A binder for this site on the DUF4286 domain-containing protein of an unclassified Sphingobacterium faces a mixed chemical problem: the exposed edge of a β-strand offers backbone hydrogen bonds, while the sheet beside it mingles aromatic rings and methionines with small polar groups. All structures and effects on binding described here are a prediction model's presumably reasonable guesses, not measurements.

Target sequence: MPITNHVQPYFYKNILILLHFNINNIYFNKAIKVYIFVFMYLYNISIISEESVHQEIVSWIKENLLTNTSFNPHFLEMLHSPHEGITYCLQIQVPSEEDIARFQQDHLIHLQNVILSKYKDKAFIFDSTMKYL

Starting 71-residue minibinder: MKKKIEASNVDEKFFKLFKSHVDFMIKLYLGSSDLDAEAEFRFNYGGGPTLIAKARFRNGKLEIDYYYEEN

Computed backbone of the complex, before any changes:
Amino acid sequence: MPITNHVQPYFYKNILILLHFNINNIYFNKAIKVYIFVFMYLYNISIISEESVHQEIVSWIKENLLTNTSFNPHFLEMLHSPHEGITYCLQIQVPSEEDIARFQQDHLIHLQNVILSKYKDKAFIFDSTMKYL
Amino acid sequence: MKKKIEASNVDEKFFKLFKSHVDFMIKLYLGSSDLDAEAEFRFNYGGGPTLIAKARFRNGKLEIDYYYEEN
């Protein structure tokens, strides 16, 4: 990296720093605004599980849902749940209700089928859609 | 078709569980109390109707309406 050695690696650093400083840059500001509009919806699946089966359900979600999705969901435990047992959440942020419907068809249905077939009366699923106005 | 919930329409135990969950989720997200928001919560406990709650946060006011939808 002769002439480019100082420019190219230093240039990549400056571009990254420039993106952080140039929030007002018109192209970067457009990307931020699009990103904000893209996350107009929060979709949440809550799973309330008896202690006897909670580890099996977590394992199923990690192995079958988290590894097979393009939605980049967050998988969380609800620490101060009012419900007995253990409550977990799967959350996605998406731009449209069509994305939520696709997530439901691709992933929620399979999770519901597992709960109803293997964990009937030991786990319950709630879902919620939230929109910022 | 959504119908308003009445005491004879839904299982009382599951409706109480649903309301408890809705209340908790609303409190969890009230950390953004300066933001207007709209939420829909759903629960189907198997063998019964789907319970639905529609919540609206506007100007610091919370309104929640409860419905059910037959399978």
């Amino acid at each position: 990296m002769p002439i480019t050695n100082h420019v190219q690696p230093y240039f990549y650093k400056n571009i990254l720093i420039l993106l952080h400083f140039n929030i007002n840059n018109i192209y970067f500001n457009k990307a931020i605004k699009v990103y904000i509009f893209v996350f107009m919806y929060l979709y949440n699946i809550s799973i309330i599980s008896e202690e006897s089966v909670h580890q099996e359900i977590v394992s199923w979600i990690k192995e079958n849902l988290l590894t097979n999705t393009s939605f980049n969901p967050h998988f969380l435990e609800m620490l101060h749940s009012p419900h007995e047992g253990i409550t977990y959440c799967l959350q996605i942020q998406v731009p449209s209700e069509e994305d939520i419907a696709r997530f439901q068809q691709d992933h929620l249905i399979h999770l519901q089928n597992v709960i109803l077939s293997k964990y009937k009366d030991k786990a319950f699923i709630f879902d919620s859609t939230m929109k910022y106005l | 078709m959504k119908k308003k919930i009445e005491a004879s329409n839904v299982d009382e135990k599951f409706f109480k569980l649903f309301k408890s969950h809705v209340d908790f989720m609303i409190k969890l997200y009230l950390g953004s109390s300066d933001l207007d928001a709209e939420a829909e919560f759903r629960f189907n406990y198997g063998g019964g109707p789907t319970l639905i709650a529609k919540a609206r946060f506007r100007n610091g006011k919370l309104e929640i309406d409860y419905y059910y939808e037959e399978n």

Binder D36, E38, E40 and R42, in and just before the first strand, pair through their backbones with target L133, K131, T129 and D127. The binder's first helix covers the adjoining surface, from target F124 and F126 to M78 and M130. Each trial makes replacements in the current lead, initially the starting design.

Trial 1 makes E40Q/F43W in the binder's first strand, where E40 pairs with target T129 and F43 rests against target F124 and F126. What the pair does, in the prediction, is reduce binding sharply. The variant finds no reliable placement on the target. The larger indole may not fit the phenyl ring's space, although this trial alone cannot separate the replacements.

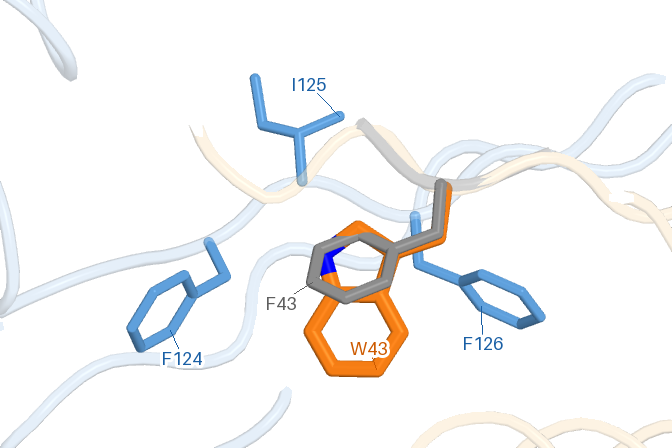
F43W beside target F124, I125 and F126, with the old side chain gray, the new one orange and target residues blue. The close-ups each come from a single predicted structure, whose polar contacts are dashed; a bond that most other predictions lack is treated as absent in the text.

Trial 2 makes H21K/A39S. Binder H21 hydrogen-bonds to target S46 and H83 and lies against H83 and F126, while binder A39 touches target M130. If these replacements are made, the binder is expected to bind far worse. No dependable complex emerges. Lysine may fail to reproduce the ring's hydrogen-bond geometry, or serine may be too polar beside methionine.

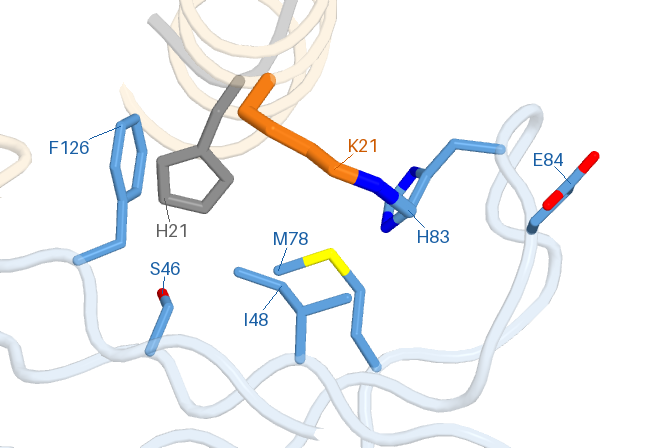
H21K among target S46, I48, M78, H83 and F126.

Trial 3, H21S/L35V, changes the same histidine together with a binder loop leucine that leans on target Y132. This variant's predicted binding falls far below that of the current lead. Its position on the target is again unresolved. Serine is plausibly too short to bridge target S46 and H83, but the valine may share responsibility.

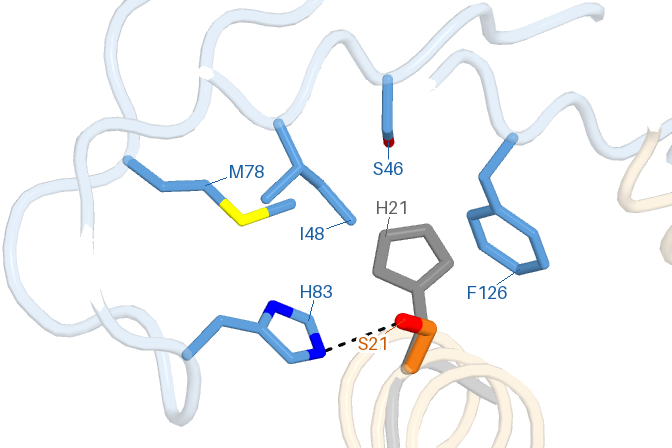
H21S with target S46, M78, H83 and F126.

Trial 4 makes L35R alone, at that loop contact with target Y132. Probably, by the model's estimate, L35R leaves the binder binding more tightly, and it is carried forward. Arginine still lies along Y132 and adds a hydrogen bond to the backbone of target L133, while binder F24 loses touch with target S81. The arginine stem appears to stand in for leucine while delivering a polar tip to the target's C-terminus.

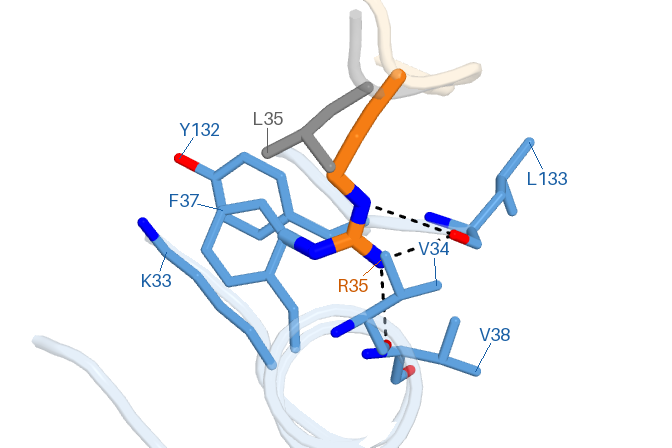
L35R near target Y132 and L133, with target K33, V34, F37 and V38 also drawn.

Trial 5 makes E69R on the binder's third strand, where glutamate has no lasting contact with the target. What E69R does is boost predicted binding, so it joins L35R in the current lead. Arginine makes no persistent contact either. Elsewhere, binder F24 regains target S81, and the backbone of binder N44 hydrogen-bonds to target Q112. An indirect effect of the charge reversal is possible, but the contacts establish no cause.

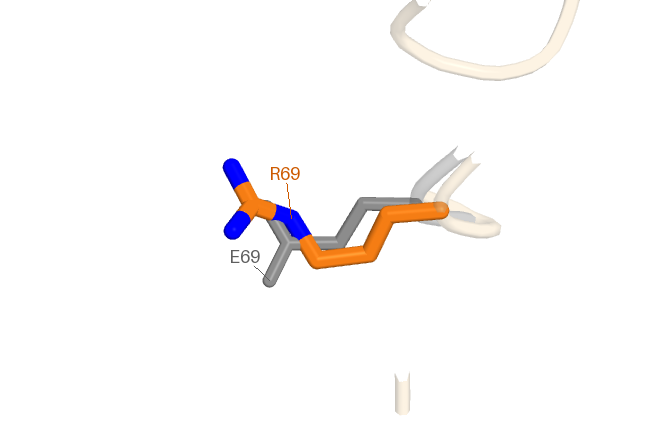
E69R, with no target residue near enough to draw.

Trial 6 makes E38L. Binder E38 pairs with the backbone of target K131 and touches target L133. With this replacement, the binder is predicted to bind about equally well, and glutamate stays. Leucine preserves both interactions, consistent with a position that works mainly through its backbone. The bond from binder N44 to target Q112 disappears without evident cost.

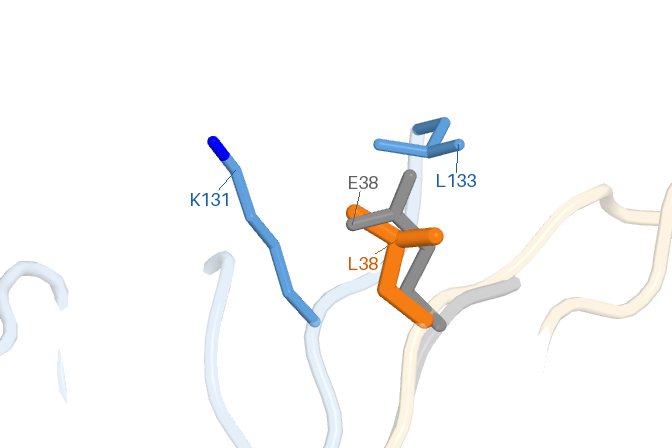
E38L next to target K131 and L133.

Trial 7 makes F43W by itself, enlarging the ring that meets target F124 and F126. The variant's computed binding greatly underperforms the current lead. The model cannot settle on a bound arrangement. Tryptophan alone thus suffices for a loss like that in trial 1, presumably because this aromatic cluster has little room to spare.

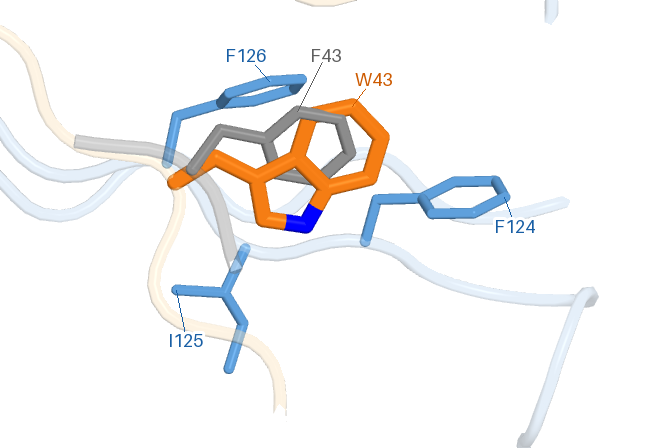
F43W alongside target F124, I125 and F126.

Trial 8 makes L30I/A37L. Binder L30, on the first helix, has no regular target partner, and binder A37 only grazes target K131, Y132 and L133. The pair probably leaves the binder binding more tightly, according to the prediction, and both are kept. I30 remains out of steady contact, whereas L37 now presses against target M130. Binder Y29 switches its hydrogen bond from target Q91 to S128, and binder M25 leaves target N44. Better nonpolar coverage of M130 is a reasonable explanation, though neither replacement is tested alone.

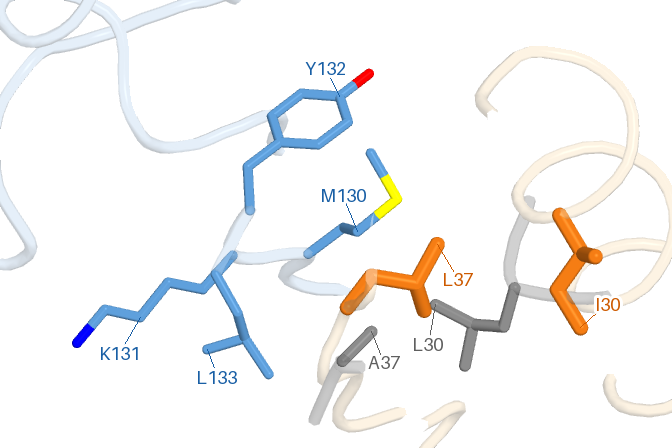
A37L and L30I, shown with target M130, K131, Y132 and L133.

Trial 9 makes F24K/R42K. Binder F24 covers target M78, S81 and P82, and in the current lead binder R42 forms a salt bridge to target D127 as well as pairing with its backbone. If both lysines are introduced, the binder is expected to bind worse. K24 loses S81, K42 keeps the backbone pairing but loses the salt bridge, and binder L17 and H21 no longer rest on target F124 and H83, respectively. Losing either the aromatic cover or the arginine's charge pair could account for the decline.

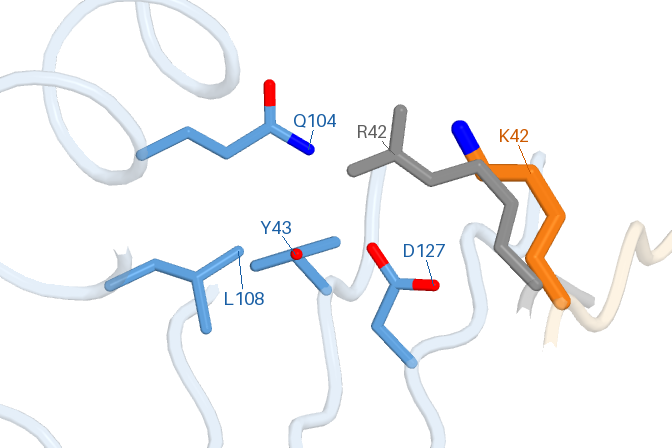
R42K with target Y43, Q104, L108 and D127.

Trial 10 makes E70D, shortening an acidic residue near the binder's C-terminus that does not consistently meet the target. What E70D does, essentially, is leave predicted binding as it was, and it is not adopted. Aspartate also finds no partner, so a change that preserves charge here likely matters little.

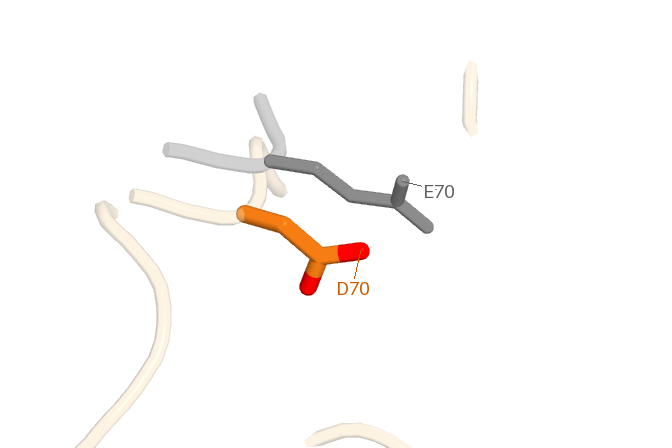
E70D, with no target residue within drawing range.

Trial 11 makes L17M/E38L. Binder L17 sits against target F124 and F126, and binder E38 meets target K131 and L133. The variant's modelled binding parallels that of the current lead, which is retained. Both new residues keep their predecessors' partners. Methionine seems an adequate substitute because it is similarly sized and nonpolar, and the result agrees with trial 6.

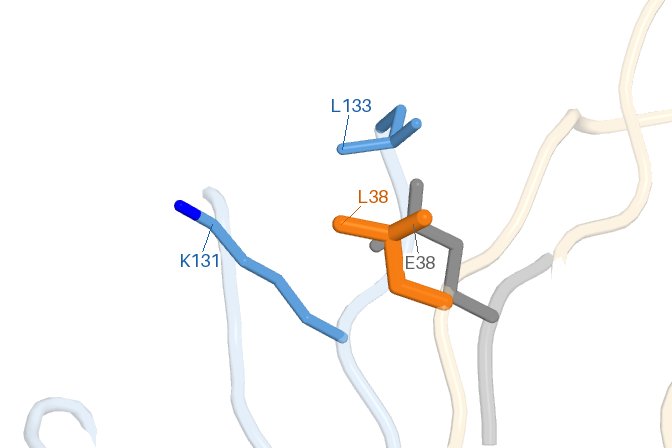
E38L beside target K131 and L133.

Trial 12 makes L28F/Y45F at the margins of the interface, where binder L28 brushes target M78 and binder Y45 just reaches target L116. Probably, these replacements leave the binder binding less tightly, as the model has it. F28 only skims target Q91, while F45 settles against target D121 and F124. Binder H21 shifts its packing from target H83 to S46. The contacts do not clearly explain the loss, and added packing evidently does not guarantee a gain.

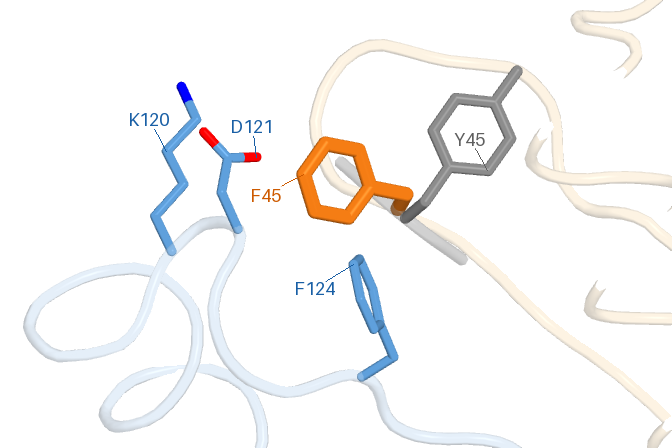
Y45F near target K120, D121 and F124.

Trial 13 makes E38P at the binder strand position paired with target K131. What proline does here is cut predicted binding drastically. No well-defined complex remains. Proline lacks an amide hydrogen and restricts the backbone, so it likely disrupts strand pairing. The tolerance of leucine at this position supports a backbone explanation over a need for glutamate.

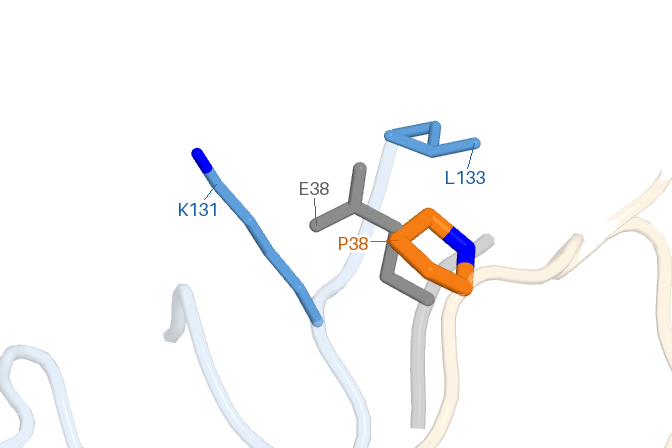
E38P opposite target K131 and L133.

Trial 14 makes G46P in a binder loop, where glycine lightly touches target L116. If G46P is made, the binder is predicted to bind about as well as before, and glycine is retained. Proline makes only glancing contact with target D121, and some packing by binder L17 and H21 changes. This loop apparently accommodates a constraint that the paired strand cannot.

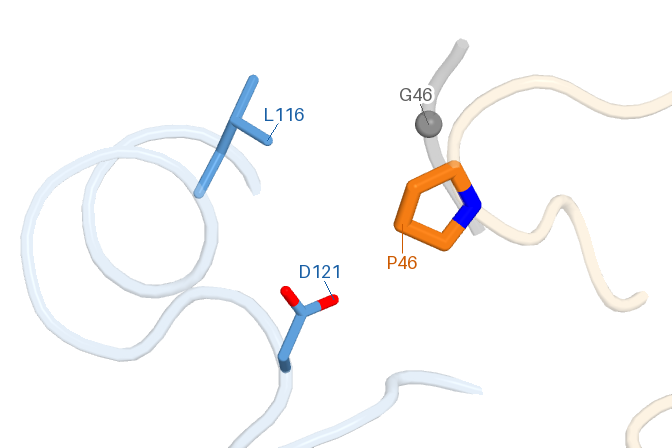
G46P with target L116 and D121.

Trial 15 makes I26T at a position on the binder's first helix that lacks sustained target contact. The variant's predicted binding underperforms the current lead. Threonine does not engage the target either. The bond from binder N44 to target Q112 is lost, but neutral variants lose it too. The smaller, more polar side chain may instead weaken the binder's own packing.

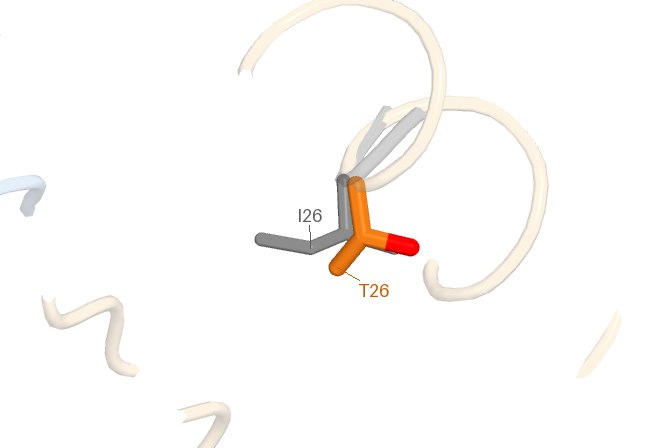
I26T, with no target residue close enough to appear.

Trial 16 makes F18L, where the binder's helix sets a phenyl ring against target F126. The prediction is that F18L leaves the binder binding far less tightly. Leucine still touches F126, but binder Y29 loses its hydrogen bond to target S128. Contact alone seems insufficient: the broad aromatic ring may be needed to fill this space and seat the helix.

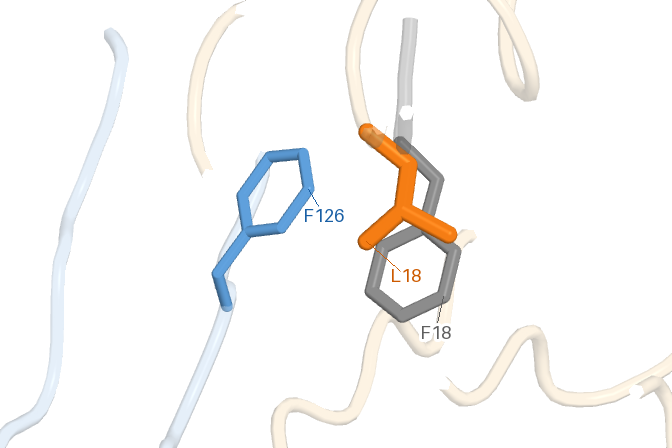
F18L against target F126.

The best design overall is the lead from trial 8, carrying L30I/L35R/A37L/E69R. It is predicted to bind far better than the starting design, through a well-defined interface.

Final sequence: MKKKIEASNVDEKFFKLFKSHVDFMIKLYIGSSDRDLEAEFRFNYGGGPTLIAKARFRNGKLEIDYYYREN

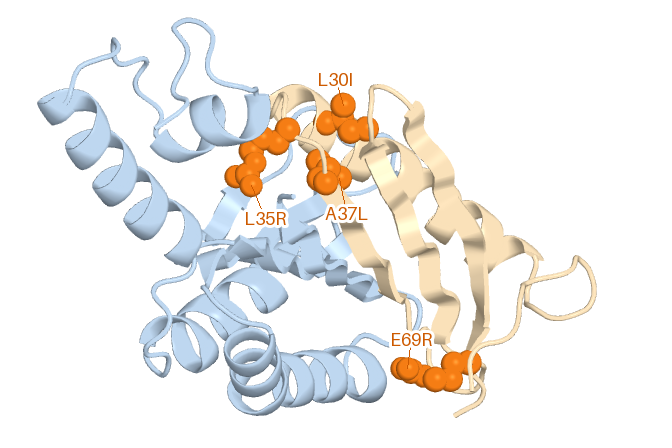
The final complex, with the target pale blue, the binder pale orange and side chains that differ from the start as orange spheres.

The predictions favor a binder that extends the target's sheet and covers the face beside it. Binder positions 36, 38, 40 and 42 supply the backbone pairing, with glutamate or leucine acceptable at 38. Around target F124 and F126, the favored binder residues are phenylalanine at 18 and 43 and leucine or methionine at 17, alongside the untested F14. Binder H21 bridging target S46 and H83, binder F24 over target M78 and P82, and binder R42 opposite target D127 appear worth keeping, although each is changed only in combination.

Near the target's C-terminus, the predictions favor arginine at binder position 35 against target Y132 and, in company with I30, leucine at 37 against target M130. Away from direct contact, they prefer arginine to glutamate at binder position 69 and isoleucine to threonine at 26. They argue most clearly against proline at 38 in the pairing strand and against resizing the binder's central aromatic residues, whether to tryptophan at 43 or to leucine at 18.